The target was a bacterial deoxyribose-phosphate aldolase.

Its sequence: MNRKELASRIDHTLLRPEAGEREIALFVEKAAPFGFATLCVPPCHVSFASRLLGSSKTLVSTVAGFPLGFHVPGVKLLEAKAAFDDGASEIDVVMNISRLKSGNARFVISEIGSIVRALPEAVIKVIIETHYLTGEEKLAALEAAVEAGADFVKTSTGFAPGGALASDVETLAIAAGGRILVKASGGIKTLNGALSMIQAGAARLGTSSGPAIIEEIKGRD

The starting minibinder: KFKYKSLKESRKEMKKARLEGFDFSSEAVILFKRFYKSHGADIFLMVAKHLSKKGAKFSDKIRKNLLEIAKDFSKEDKEKLKEYIYS

The predicted pose of the binder on its target:
Amino acid sequence: MNRKELASRIDHTLLRPEAGEREIALFVEKAAPFGFATLCVPPCHVSFASRLLGSSKTLVSTVAGFPLGFHVPGVKLLEAKAAFDDGASEIDVVMNISRLKSGNARFVISEIGSIVRALPEAVIKVIIETHYLTGEEKLAALEAAVEAGADFVKTSTGFAPGGALASDVETLAIAAGGRILVKASGGIKTLNGALSMIQAGAARLGTSSGPAIIEEIKGRD
Amino acid sequence: KFKYKSLKESRKEMKKARLEGFDFSSEAVILFKRFYKSHGADIFLMVAKHLSKKGAKFSDKIRKNLLEIAKDFSKEDKEKLKEYIYS
């Protein structure tokens, strides 16, 4: 896999709550030449990042209900719509983890489904936070995301104690059976880590280490 | 060989799989083989059971490959696998 192929599979991410506008600007400037799929920024900086990218083919992505997922459904929907209107092409929504663990998959389906229906042109990724889920709960969350019509199931926010595990990606990818794509995120910092997640079945990676990972590839294209 | 599919192509394939059911590919068998080596029989069987419940189609070739991966499973675990993939 060459640099451009791997970069096109990366959502390069800055979501630290203390990162100000100057840091967002430097982040976009540094990342723009790499050919990442998206730059993922906080919802409040989507419009700014979109303007800075200009005519670049790299898209803007962001998050909704992040990181804890227990925001009320109307708030998640409004946040996702505002981010799309501000220039985000892709939105990573944290599912209601508490409702899923309570056995209420229908709540999760309805909440995510309302976002999918409201934003048919956006890519919707559902963060399930695998660290908090049993194997059966991961499968239930996957099925909820499929039924809601989401484009991806995503492993982790990066804010929980655990992140992406190749075993979780394999479980999700096999169980998905082509019905939904998998995004691996959380703790992916090296080329070997990135390639392991892709080999496990991830179609997309979320990482704050995109440039460093790409620069490990020898042969430079 | 790895090939990137466009999101538009991926959405078409996902819609088809959701409406018509889905078939295992040789890629899925490769992932199952890695499952056994990485996670053991319990997770392998959990996923096979789940896919059976969701209407996954197991061709004779895929069934044969899954049984070969599971050849060192206990007798009980082999019977569970057969129940799931022949159901």
């Amino acid at each position: 896999m060459n640099r451009k192929e791997l970069a096109s599979r990366i959502d390069h991410t800055l979501l630290r709550p203390e990162a100000g506008e100057r840091e967002i600007a430097l982040f976009v400037e540094k990342a723009a030449p790499f050919g990442f799929a998206t730059l993922c920024v906080p919802p409040c900086h989507v419009s700014f990042a979109s303007r800075l990218l200009g005519s670049s083919k790299t898209l803007v992505s962001t998050v909704a209900g992040f990181p804890l997922g227990f925001h009320v459904p109307g708030v998640k929907l409004l946040e996702a719509k505002a981010a799309f209107d501000d220039g985000a092409s892709e939105i990573d929504v944290v599912m209601n983890i508490s409702r899923l663990k309570s056995g209420n998959a229908r709540f999760v389906i309805s909440e995510i489904g309302s976002i999918v229906r409201a934003l048919p042109e956006a890519v919707i990724k559902v963060i399930i936070e695998t660290h908090y889920l049993t194997g059966e709960e991961k499968l239930a969350a996957l099925e909820a995301a499929v039924e809601a019509g989401a484009d991806f199931v995503k492993t982790s926010t990066g804010f929980a104690p655990g992140g992406a595990l190749a075993s979780d990606v394999e479980t999700l990818a096999i169980a998905a059976g082509g019905r939904i794509l998998v995004k691996a995120s959380g703790g992916i910092k090296t080329l070997n880590g990135a390639l392991s997640m892709i080999q496990a079945g991830a179609a997309r990676l979320g990482t704050s280490s995109g440039p460093a990972i790409i620069e490990e590839i020898k042969g430079r294209d | 060989k790895f090939k990137y599919k466009s999101l538009k192509e991926s959405r078409k394939e996902m819609k088809k799989a959701r409406l018509e059911g889905f078939d295992f590919s040789s890629e899925a068998v490769i992932l199952f083989k890695r499952f056994y080596k990485s996670h053991g029989a319990d997770i392998f069987l959990m996923v096979a059971k789940h896919l059976s419940k969701k209407g996954a189609k197991f061709s004779d070739k895929i069934r044969k490959n899954l049984l070969e991966i599971a050849k060192d499973f206990s007798k009980e675990d082999k019977e569970k696998l057969k129940e799931y993939i022949y159901s």

Every structure and binding outcome here was predicted by computation, and none was measured.

The first mutant carried two changes, R11H and F32Y. In the binder's first helix, Arg11 had formed a salt bridge with target Asp151 and a hydrogen bond to the backbone of target Ala122. In its second helix, Phe32 had rested on target Ile174. The result was a loss of predicted affinity, with no reliable bound structure. Histidine, shorter and mostly uncharged, probably could not replace arginine's bonds, though either change could have been responsible.

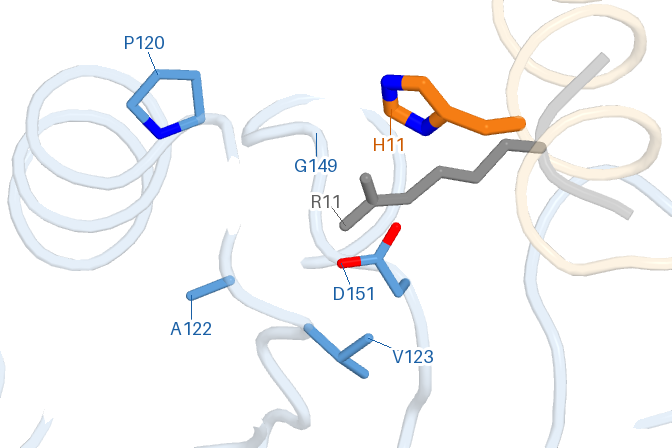
R11H beside target Ala122 and Asp151, with the old side chain in gray, the new one in orange and target residues in blue. Here and below, any dashes link polar atoms that lie close in one sampled model; the text goes by what most predictions agree on, which may be fewer bonds.

Next came L7V, in the first helix, where the binder's Leu7 had touched target Val123. Think of this one as an upgrade to predicted binding. Val7 still met Val123 and also lay against target Asp151 and Phe152, so the shorter, branched side chain may have let the helix sit more snugly. This mutant became the running best.

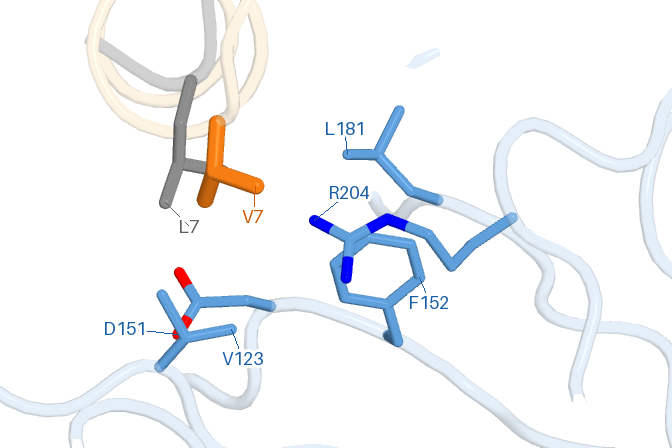
L7V among target Val123, Asp151 and Phe152.

F22R altered the loop after the binder's first helix, where Phe22 had lain against target Gly177 and Arg179. By prediction, it was likely a major setback. No dependable placement of the binder emerged. A plausible reading is that an aromatic ring suited the flank of the target's arginine, whereas another positive charge was repelled.

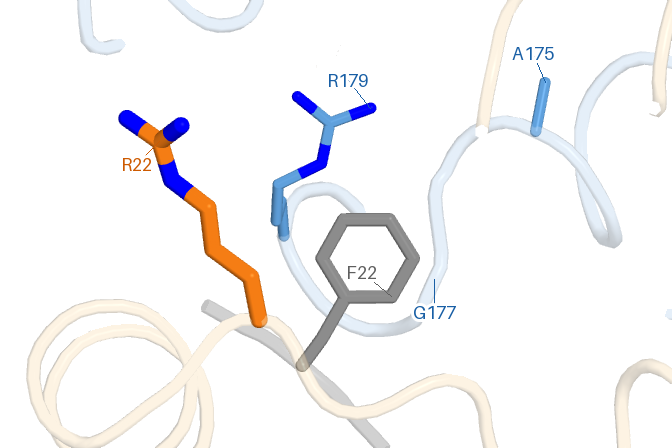
F22R near target Gly177 and Arg179, with the mutant laid onto the earlier design's pose.

M14Y replaced a methionine in the binder's first helix that had nestled against target Arg179, Ile180 and Leu181. In the modelling, this mutant behaved as a severely compromised binder. Its position on the target was uncertain. Methionine can bend to follow a surface, and tyrosine's broad, rigid ring may simply not have fitted.

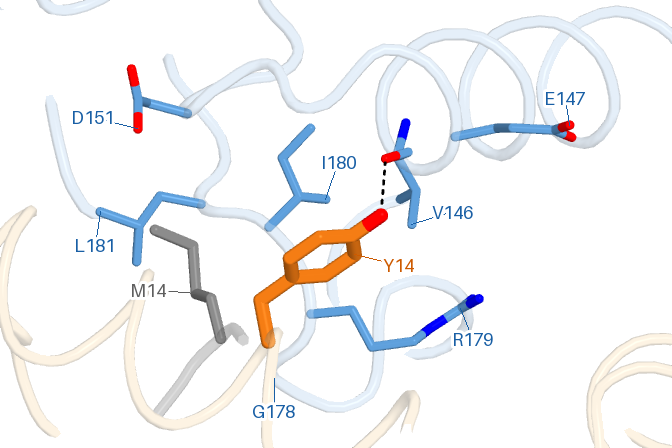
M14Y beside target Arg179, Ile180 and Leu181.

F2L and K3I came together in the binder's opening loop. Phe2 had only grazed target Arg9, Ile198 and Gln199, and Lys3 had made no lasting contact. Carrying both, the binder formed a weaker predicted interaction than the running best. Neither new residue held on to the target. Elsewhere, binder Lys8 gained a salt bridge to target Glu121 and binder His39 a hydrogen bond to target Glu170, but binder Ser10, Leu31 and Leu51 let go of target Leu181, Ala200 and Ile174, respectively. Perhaps the lost packing outweighed the polar gains.

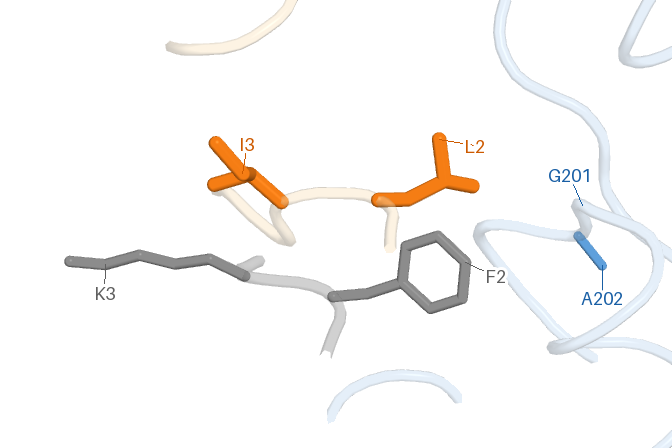
F2L and K3I near target Gly201 and Ala202, with the old binder laid onto the new pose.

The next mutant paired K1M with H39E. The binder's Lys1 had lacked a regular partner, while its His39, in the second helix, had leaned on target Ser167. Predicted affinity improved over the running best. Met1 now touched target Gln199, and Glu39 kept the contact with Ser167 while adding a hydrogen bond to it. A carboxylate is a good acceptor for serine, but either change could have supplied the benefit. Both were carried forward.

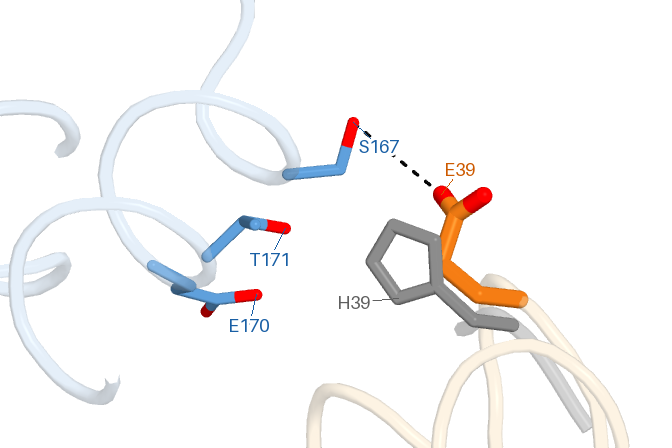
H39E beside target Ser167, Glu170 and Thr171.

V47Y lay in the binder's third helix, where Val47 had pressed against target Ile174. It brought a large loss of predicted affinity. Tyr47 met target Leu139 and Ala175 instead, and the whole binder shifted. New contacts formed, including binder Glu27 with Ile174, but binder Leu31 left target Ala200, binder Phe32 left Ile174, and binder Arg34 lost its hydrogen bond to the backbone of target Gln199. The ring was probably too bulky for the space that valine had filled.

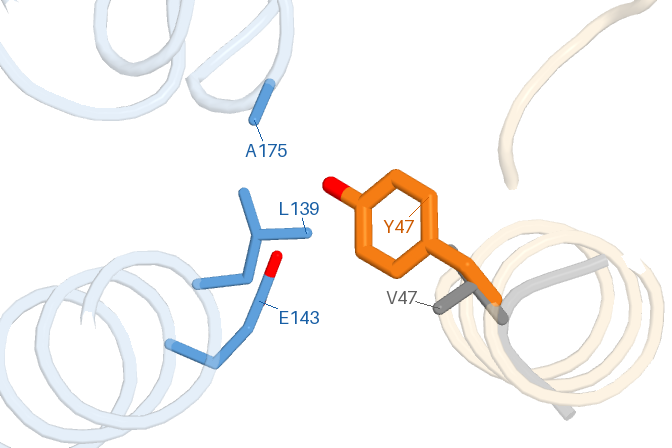
V47Y near target Leu139, Glu143 and Ala175, with the old binder laid onto the new pose.

Then came F35L, in the second helix, where the binder's Phe35 had been resting on target Thr171. Think of it as a large upgrade to modelled binding. Leu35 settled against target Ser167 instead. A smaller hydrophobic side chain may have fitted more comfortably, although that exchange of partners hardly explained the size of the gain. The change joined the running best.

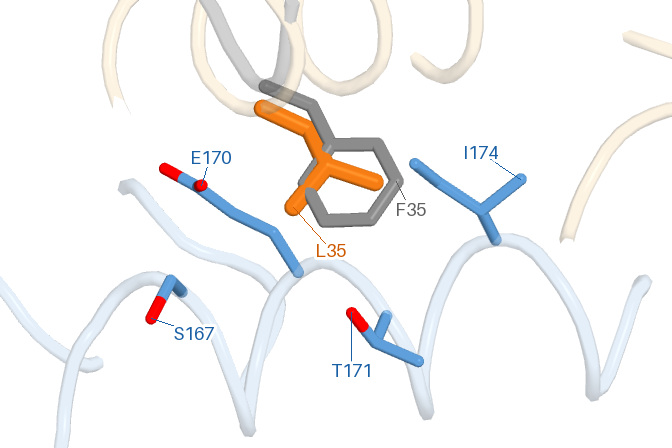
F35L among target Ser167, Thr171 and Ile174.

F22R was then combined with R34Q. The binder's Phe22 had covered target Gly177 and Arg179, and its Arg34, in the second helix, had touched target Gln199 and hydrogen-bonded to that residue's backbone. The pair was likely a setback for predicted binding. Arg22 kept Gly177 but put its positive charge close to Arg179, while Gln34 bonded to target Glu170 instead. Repulsion and the lost backbone bond could both have contributed.

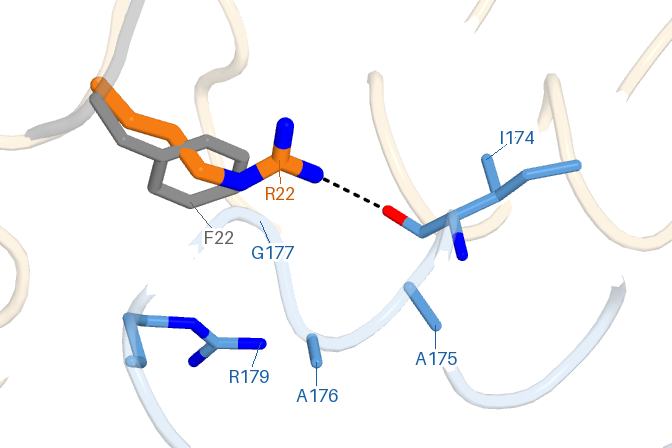
F22R beside target Gly177 and Arg179.

K49E reversed a charge in the binder's third helix, where Lys49 had no persistent contact with the target. In the predictions, this mutant behaved much like the running best. Glu49 found no partner either, which suggested that charge mattered little at this spot. The change was not kept.

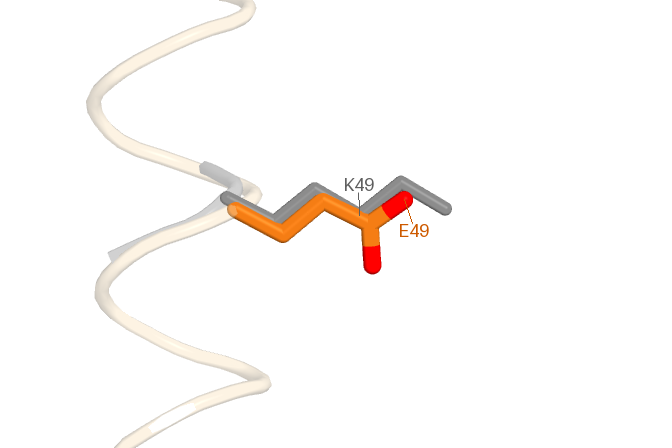
K49E, with no target residue close enough to be drawn.

M14V returned to the first-helix methionine that lay along target Arg179, Ile180 and Leu181. With valine there, the binder's computed interaction was weaker than that of the running best. Val14 reached only Arg179. Taken with the tyrosine mutant, this suggested that the position needed both length and flexibility, and that being hydrophobic was not enough.

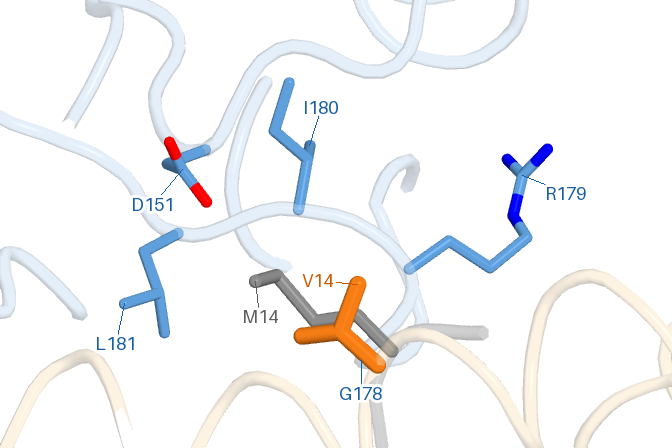
M14V next to target Arg179, Ile180 and Leu181.

M46H changed the binder's third helix, where Met46 had stretched across target Gly135, Glu136 and Leu139. Predicted affinity fell far below that of the running best. There was no trustworthy complex to inspect, but a polar, rigid ring was presumably a poor substitute for a pliable, greasy chain beside the target's leucine.

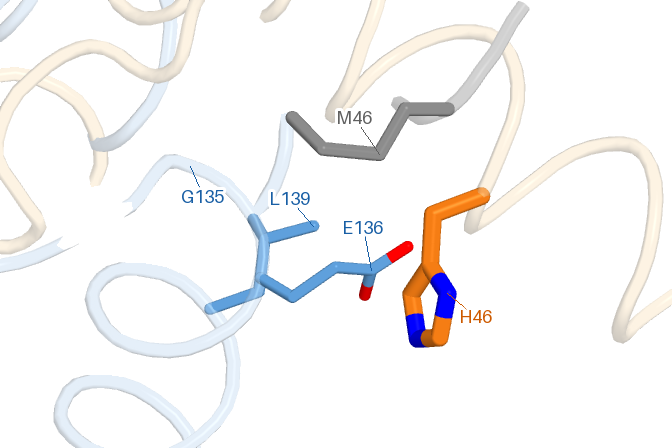
M46H near target Gly135, Glu136 and Leu139, with the mutant laid onto the earlier design's pose.

R18L and L31E arrived together. In the running best, Arg18 of the first helix had touched target Val146, and Leu31 of the second had sat against target Ile174 and Ala200. This mutant showed a steep loss of predicted affinity and could not be placed with confidence. Pushing a glutamate onto a hydrophobic patch was one likely cost, and giving up arginine's reach was another, but the two could not be separated.

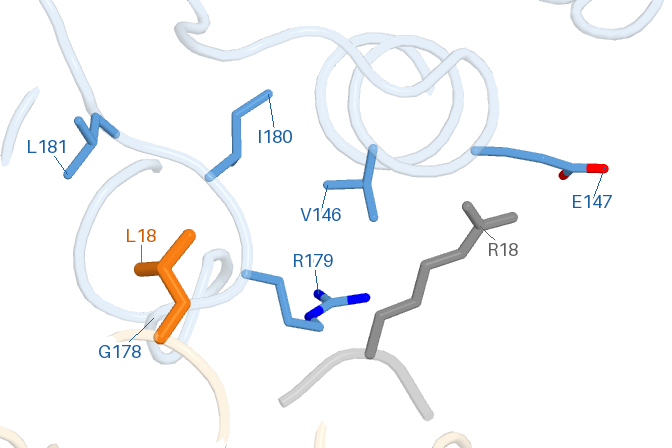
R18L near target Val146 and Arg179, with the mutant laid onto the earlier design's pose.

Another mutant introduced two tyrosines, F22Y and V47Y. The binder's Phe22 had met target Gly177 and Arg179, and its Val47 had met target Ile174. Consider the pair a severe downgrade to expected binding. No convincing bound arrangement appeared. Since V47Y had been very damaging alone, it may have accounted for this result too, leaving open whether position 22 could accept a tyrosine.

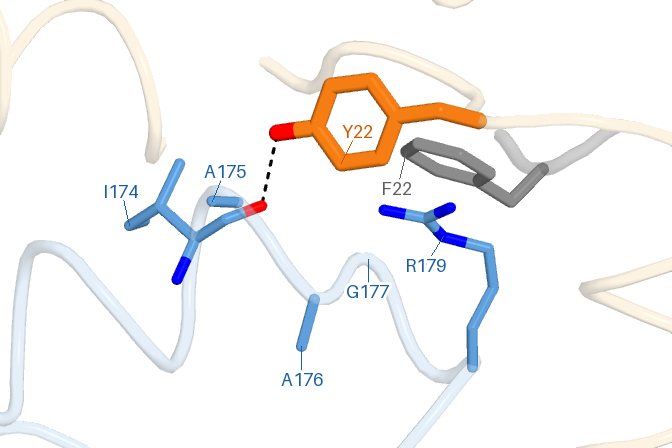
F22Y alongside target Gly177 and Arg179.

A28M lengthened a side chain in the binder's second helix, where Ala28 had just brushed target Ile174. For predicted binding, it was likely a wash. Met28 only skimmed target Ala173, Ile174 and Gly177, while binder Phe2 picked up a contact with target Gly201. There seemed to be room for methionine but little for it to grip, and the running best kept its alanine.

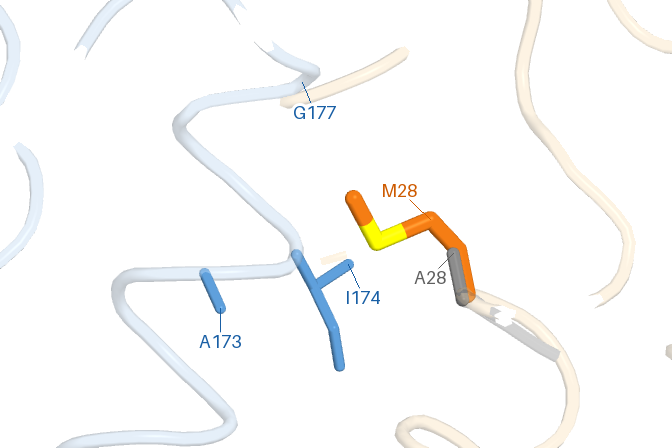
A28M beside target Ala173, Ile174 and Gly177.

R18K exchanged one positive residue for another in the first helix, where the binder's Arg18 had rested on target Val146. As modelled, the mutant was roughly equivalent to the running best. Lys18 kept Val146 and also touched target Arg179, and binder Phe2 again met target Gly201. Lysine's long chain could apparently do a similar job, but the change was not carried forward.

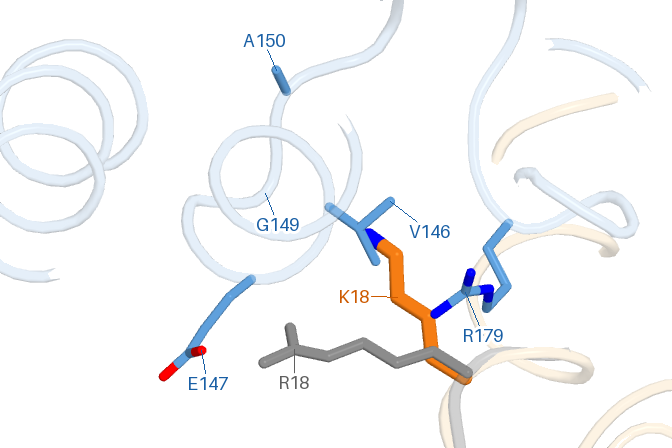
R18K near target Val146 and Arg179.

F22K and M46T were tried as a pair. The binder's loop residue Phe22 had lain over target Gly177 and Arg179, and its third-helix Met46 over target Gly135, Glu136 and Leu139. Carrying these changes, the binder was predicted to hold the target more weakly than the running best did. Lys22 retained only Gly177, Thr46 retained only Glu136, and binder Phe24 and Leu51 both came away from target Ile174. Thinner packing was the probable cause, though neither change could be blamed alone.

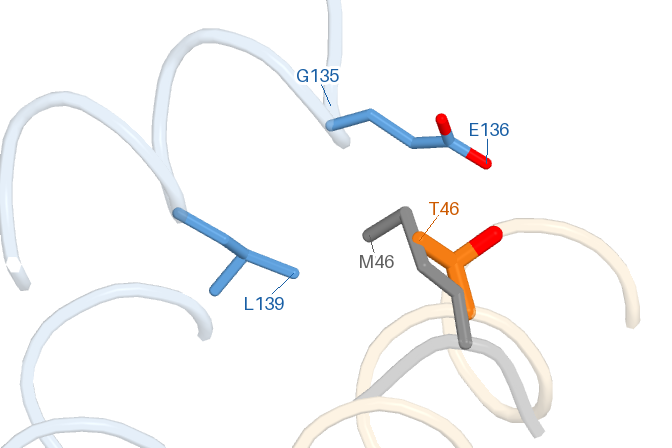
M46T beside target Gly135, Glu136 and Leu139.

K57R sat in the loop after the binder's third helix, where Lys57 had made no consistent contact with the target. Predicted affinity rose above that of the running best. Arg57 had no stable target partner either, so the contacts did not explain the gain. The change was kept.

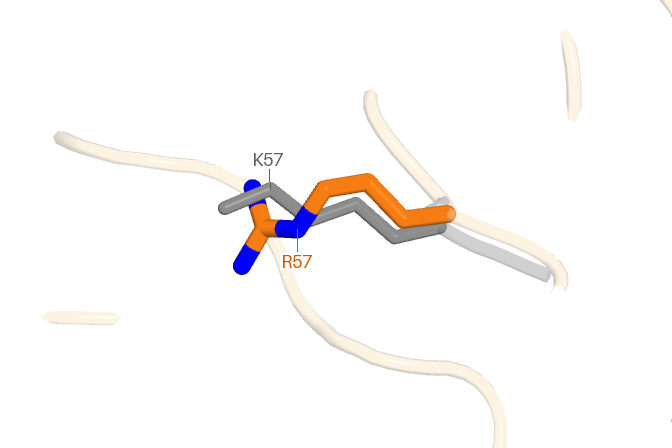
K57R, with no target residue near enough to be shown.

That mutant was the best design overall. It carried K1M, L7V, F35L, H39E and K57R, and its predicted binding was far better than that of the starting design, with a confidently modelled interface.

Its sequence: MFKYKSVKESRKEMKKARLEGFDFSSEAVILFKRLYKSEGADIFLMVAKHLSKKGARFSDKIRKNLLEIAKDFSKEDKEKLKEYIYS

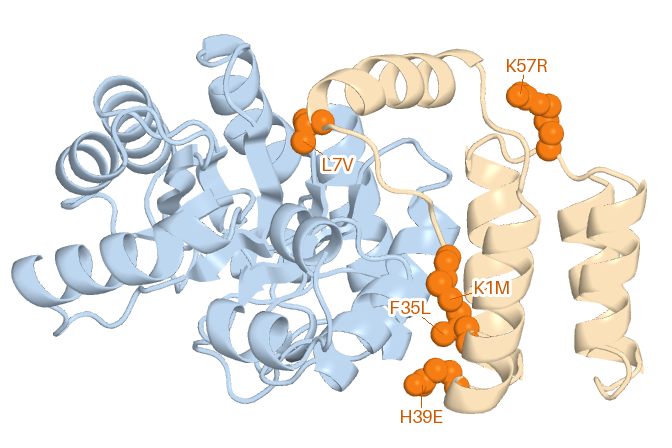
The whole final complex, with the target in pale blue, the binder in pale orange and the side chains that differ from the start as orange spheres.

So what did this target want from a binder? The predictions favored a hydrophobic cluster around target Ile174, supplied by binder Phe24, Leu31, Phe32, Leu35, Val47 and Leu51. Modest size seemed to matter there, since leucine did much better than phenylalanine at position 35, and valine much better than tyrosine at 47. They also favored flexible methionines at binder positions 14 and 46, facing target Arg179 and Leu139 respectively, a compact valine at 7 against target Val123 and Phe152, and phenylalanine at 22 over target Gly177 and Arg179.

Around that packing, the favored design placed polar side chains. Binder Arg11 paired with target Asp151, binder Arg34 bonded to the backbone of target Gln199, and binder Glu39 and His50 bonded to target Ser167 and Glu143, though none of these was tested alone. At binder position 18, beside target Val146, either arginine or lysine served.

The predictions argued against a positive charge at binder position 22, a bulky ring at 14 or 47, a short side chain at 14, and histidine at 46. With less certainty, because these changes came in pairs, they also discouraged threonine at 46, glutamate at 31 and giving up the arginine at 11.